Mutating a nanobody against a cupin domain

The target is a cupin type-2 domain-containing protein: MEQESANFQFENGIEWEDLGGGVRRQIMGYNDDIMMVKVRFETGGVGAPHTHPHSQVTYVASGIFKFTTDGETQIVRAGDGVYMKPGVLHGCECLEAGVVIDTFTPLRKDFL

The binder starts as this nanobody (VHH): EVQLVESGGGLVQAGGSLRLSCVASGITISDDVMAWYRQPPGNERDWVATIHGEQALYADSVKGRFTVSRDNAKNTLYLQMNSLEPEDTATYYCWDNDFNIWGQGTLVTVSS

Here is the predicted structure of the unmutated complex.
């Protein structure tokens, strides 16, 4: 079955999904080939280390994060990008409350 | 059919040690990304430690005190917990990233 979102995603009309530990998510658009999500972190929130088969790019919209991917750790902040290759172990720690934008190909069916 | 079963929890005095086990059945965990989480009474589930191959990552609150390890011959994940503090009181859960399955949990109570 083909999955597809509406054309427009308006922040104020979408509930935040509470992921626990100071982390919340909104799905910001998708079809079978691609998904974008917005993830909001409180200071100290943790994106727990994990893997998935999806390619992922992450843009830091605000805040400061310590990202680990493929064994490399860097501090990233608003304007910076992070690439997670398929299957790579990655995670992050929010050092200053902020928002990241994650885009996956193919879609994260597990978020639906 | 596919299960993770944690054991080894119990009551321990502050400063003590416990070793938790997570036995997998119906799957082989040797190459999986595996993690420990904990849920303190009345709180959300928090990430504790993740292992993949020889790589281990730890939450700051447990670094230097907890060690995650794996015995592939026994299909078992371990968490060695040393220098336990009352704040470590929680139900501890084992998680397999690759199958996205959780154990039922084992309770650790640390008394002062």

The site centres on a target loop, A48, P49, H50 and T51, with V46 and L89 nearby. The binder's N97, in CDR3, lies against target H50 and T51 and hydrogen-bonds to the backbone and side chain of T51. Binder V33, in CDR1, touches target T51 and L89, while T50 and L57 of CDR2 meet target P49. From the nanobody framework, W47 covers target V46, A48 and P49, and E44 reaches target G20 and G21. All structures and outcomes here are computed predictions, with no binding measurements behind them. Each design is compared with its parent, the best design so far.

What do L57I and D98R do together? The modelled interaction gets weaker. In the parent, binder L57 rests on target P49 and D98 only grazes target T51. The variant cannot be placed reliably, so the cost could lie in isoleucine's different branching, the reversed charge, or both.

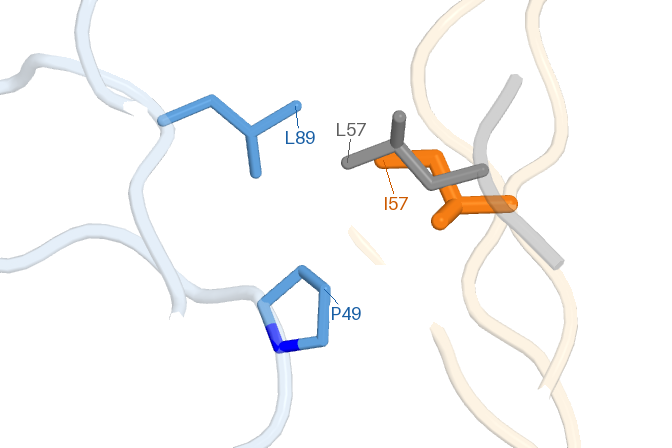
L57I near target P49 and L89, with the old side chain gray, the new one orange and target residues blue. Dashes in these pictures mark polar contacts in a single prediction; the text counts only contacts that most of the models share.

How does Q55P with N97D fare? The modelled interface deteriorates sharply, leaving no dependable pose. Binder Q55 only brushes target G71 and L89, but proline restricts the backbone, while aspartate brings a charge to the hydrogen bonds with target T51. This pair alone cannot separate the effects.

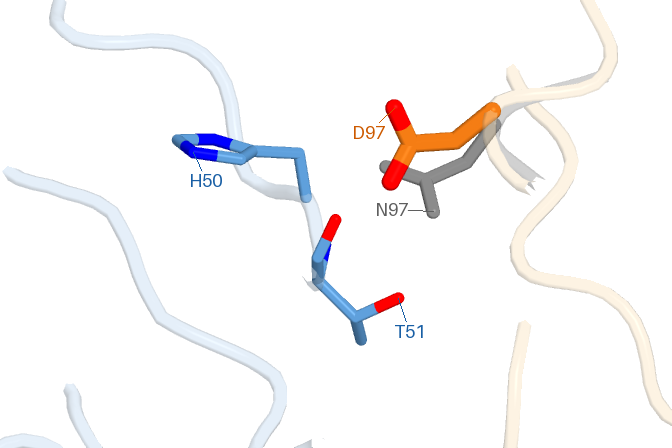
N97D laid onto the parent's pose, beside target H50 and T51.

What about N97H? The modelled interaction gets much weaker, and the binder's placement is uncertain. Histidine can form hydrogen bonds, but its ring probably cannot present them to target T51 as asparagine's amide does.

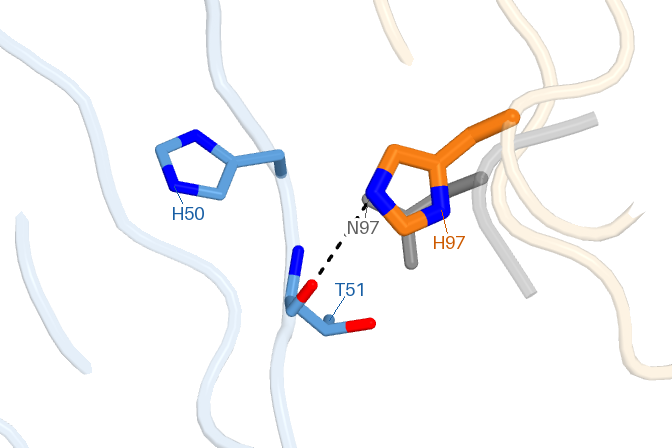
N97H with target H50 and T51.

What happens with N97F? The modelled interface deteriorates badly. No trustworthy pose emerges, but phenylalanine's side chain cannot hydrogen-bond to target T51, and any stacking on target H50 apparently fails to compensate.

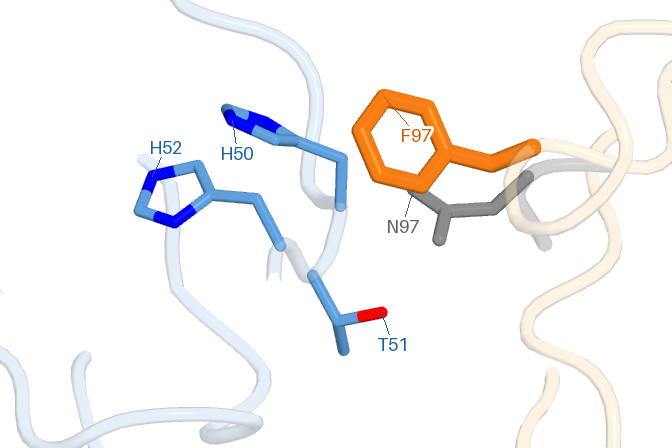
N97F laid onto the parent's pose, near target H50, T51 and H52.

How do V33T and N97D combine? The modelled interaction is about unchanged, and the parent stays. Binder D97 preserves the hydrogen bonds to target T51. Binder T33 adds its own to T51 but leaves target L89, which binder H52 now lies against. Aspartate is therefore tolerable in this setting: either proline caused the earlier loss, or threonine compensates here.

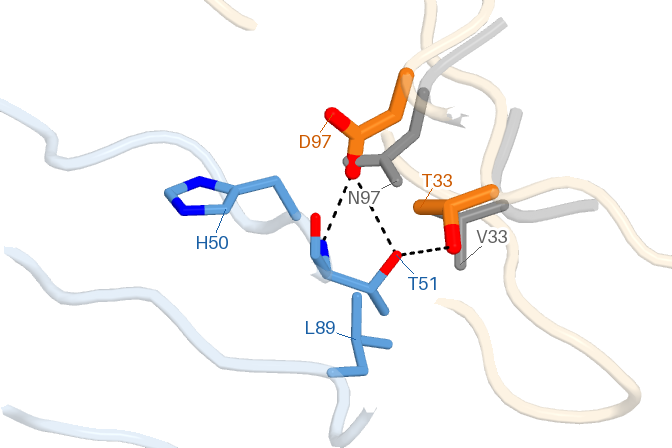
N97D and V33T with target H50, T51 and L89.

What does N97V do? It makes the modelled interaction far weaker, with no convincing placement. Valine is close to asparagine in size but cannot replace its hydrogen bonds to target T51, suggesting that compactness alone is insufficient.

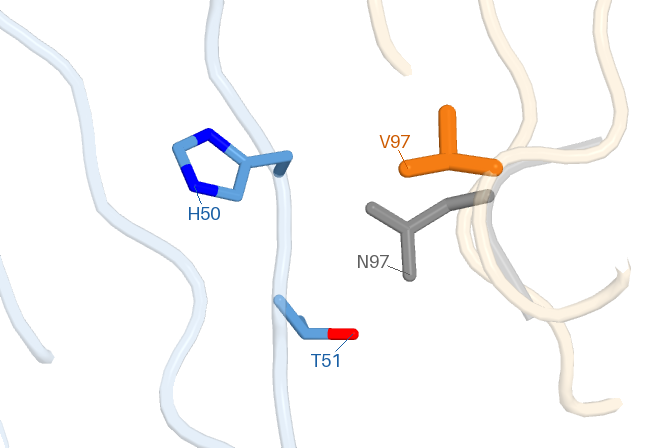
N97V laid onto the parent's pose, next to target H50 and T51.

What follows from V33A with L57K? The modelled interface deteriorates greatly, and the new contacts cannot be read. Alanine shortens the side chain touching target T51 and L89, and lysine puts a charge by the nonpolar ring of target P49. Either could undo hydrophobic packing.

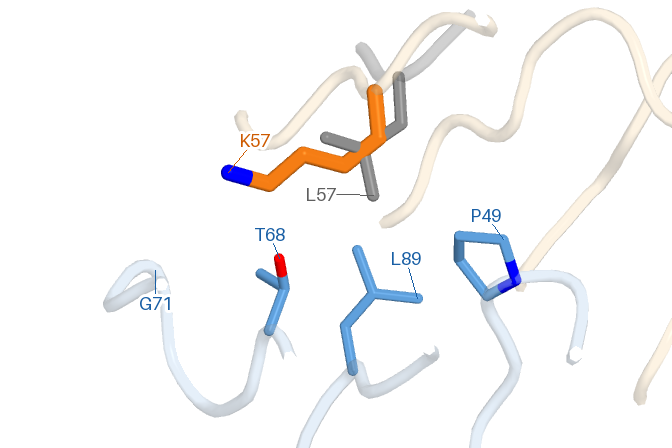
L57K among target P49, T68, G71 and L89.

And Q55I? The modelled interaction holds about level, and the mutation is not kept. Glutamine skims target G71 and L89, and isoleucine skims only L89, so the added hydrophobic surface seems to find little to cover.

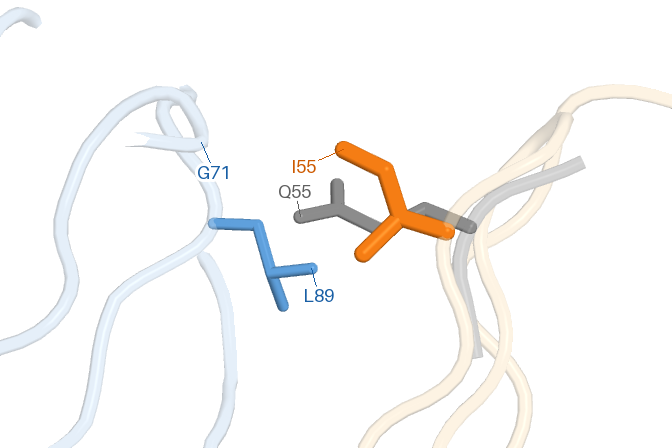
Q55I with target G71 and L89.

What is the effect of T50S? The modelled interaction becomes much weaker. Serine keeps the hydroxyl of binder T50 but lacks its methyl group. That methyl may matter for the fit against target P49, though there is no reliable pose to confirm it.

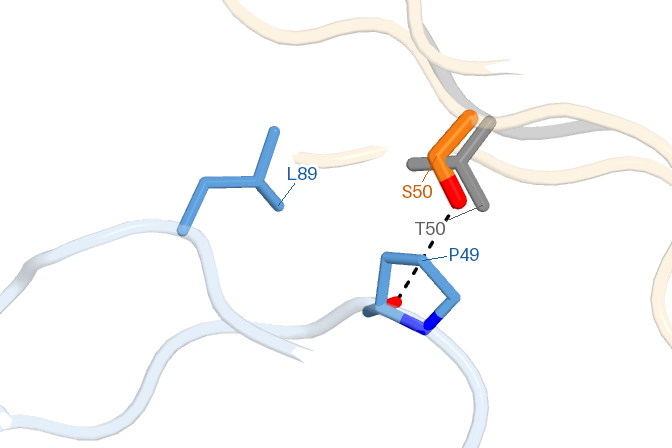
T50S beside target P49 and L89.

How does D98S fare? The modelled interface is about as good as before, so the parent remains. The faint contact of binder D98 with target T51 disappears, as does the packing of binder V33 on T51, at no clear cost.

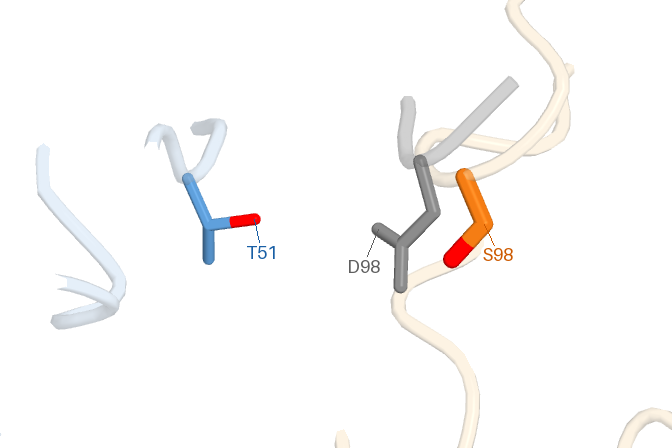
D98S near target T51.

What about N97F together with D98E? The modelled interface deteriorates severely and has no settled arrangement. As with N97F alone, the amide that bonds to target T51 is gone, and lengthening the neighbouring acid brings no rescue.

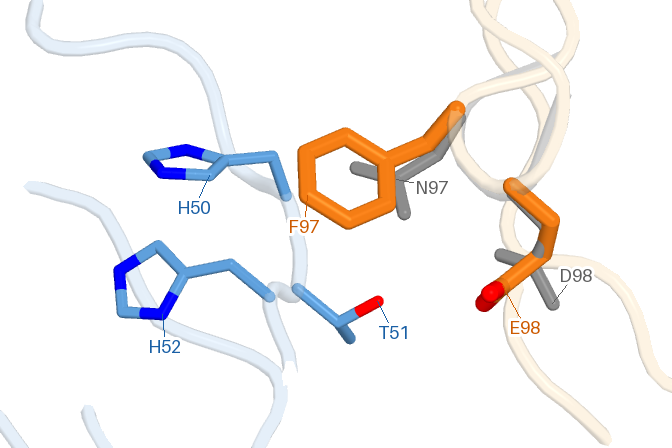
N97F and D98E laid onto the parent's pose, with target H50, T51 and H52.

What does T50I bring? A far weaker modelled interaction, without a credible pose. Isoleucine is larger than threonine and has no hydroxyl. Taken with T50S, this suggests that the space by target P49 suits threonine's particular size and polarity.

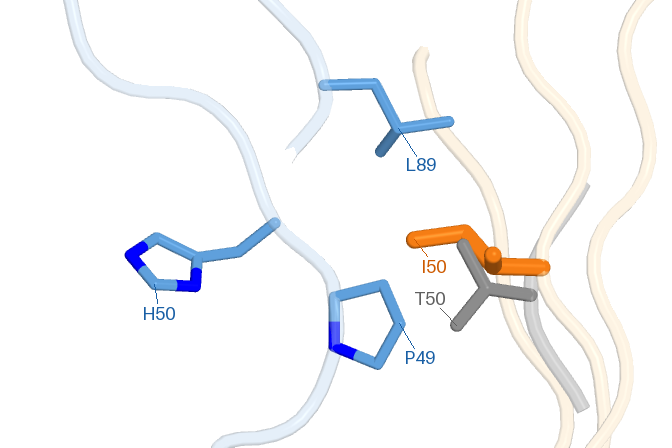
T50I with target P49, H50 and L89.

How do Q55I and N97V behave together? The modelled interaction gets much weaker, and the binder cannot be positioned with confidence. Separately, Q55I is neutral and N97V very damaging, so losing the hydrogen bonds to target T51 is the likely cause.

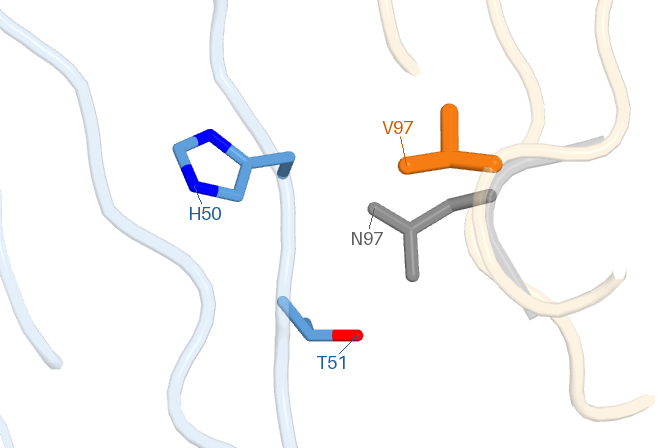
N97V overlaid on the parent's pose, with target H50 and T51.

What happens with A56T and N97Q? The modelled interface improves, and this design becomes the parent. Glutamine carries the same amide on a longer arm, retaining the contact with target H50 and the hydrogen bonds to T51, though it no longer packs against T51. Binder position 56 has no persistent target contact before or after, and binder V33 loses its packing on target L89. These contacts do not explain the gain, and neither mutation can be credited alone.

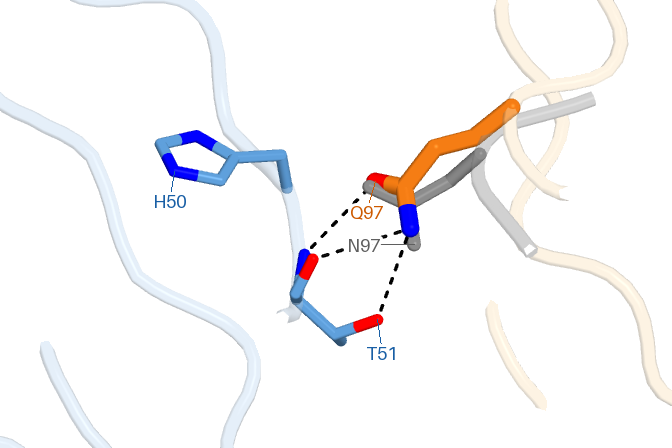
N97Q beside target H50 and T51.

What does A59H do in this parent? The modelled interaction gets stronger, and the mutation is carried forward. Alanine at this CDR2 position makes no lasting contact, whereas histidine just reaches target V46 and E93. It may extend the edge of the interface, though such light contact is only a partial explanation.

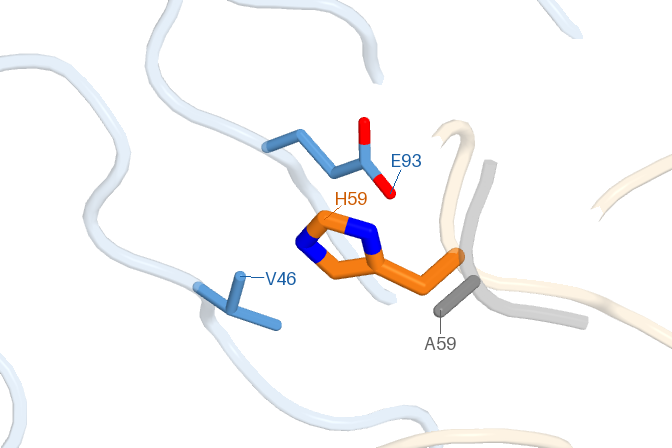
A59H with target V46 and E93.

How does H52F with F99G fare? The modelled interface improves, and both are kept. Binder H52, in CDR2, only grazes target T51, G87 and L89, while F52 sits against T51 and L89, and binder V33 regains its contact with L89. The nonpolar ring plausibly suits the leucine and the threonine methyl. Binder position 99, in CDR3, has no steady contact either way, but glycine could alter the loop, so the credit cannot be divided.

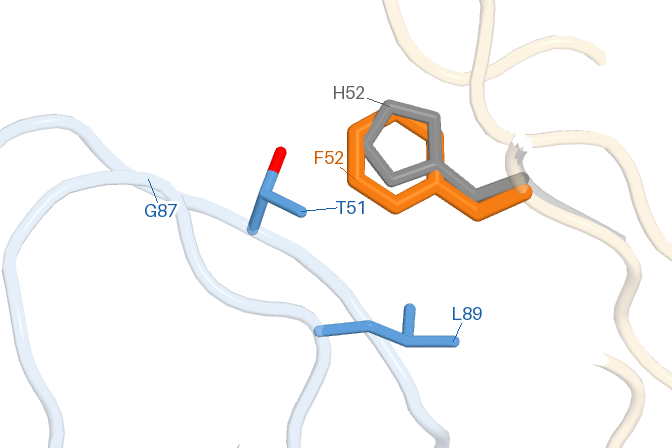
H52F with target T51, G87 and L89.

This last design is the best overall. It carries H52F, A56T, A59H, N97Q and F99G, and its modelled interaction is far stronger than the starting one, although the interface is predicted with only moderate confidence.

Its sequence is: EVQLVESGGGLVQAGGSLRLSCVASGITISDDVMAWYRQPPGNERDWVATIFGEQTLYHDSVKGRFTVSRDNAKNTLYLQMNSLEPEDTATYYCWDQDGNIWGQGTLVTVSS

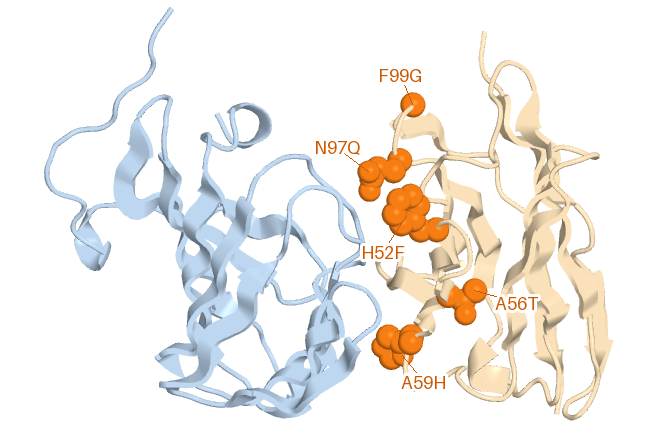
The final complex, with the target pale blue, the binder pale orange and side chains that differ from the start as orange spheres.

What, then, does this target want from a binder? The predictions favor a slim polar side chain at binder position 97 that hydrogen-bonds to target T51: glutamine or asparagine, with aspartate tolerated alongside V33T. Around it they favor largely nonpolar packing, with binder V33 and F52 on target T51 and L89, and binder T50 and L57 on target P49 and L89. Histidine is preferred to alanine at binder position 59. The framework also contributes in the final model, through W47, E44 and a salt bridge from D60 to target K66, though these positions go untested.

The predictions argue against rings or valine at binder position 97, and against serine or isoleucine at 50. Replacing binder L57 also looks risky, as do V33A, Q55P and D98R, but that evidence comes only from paired mutations.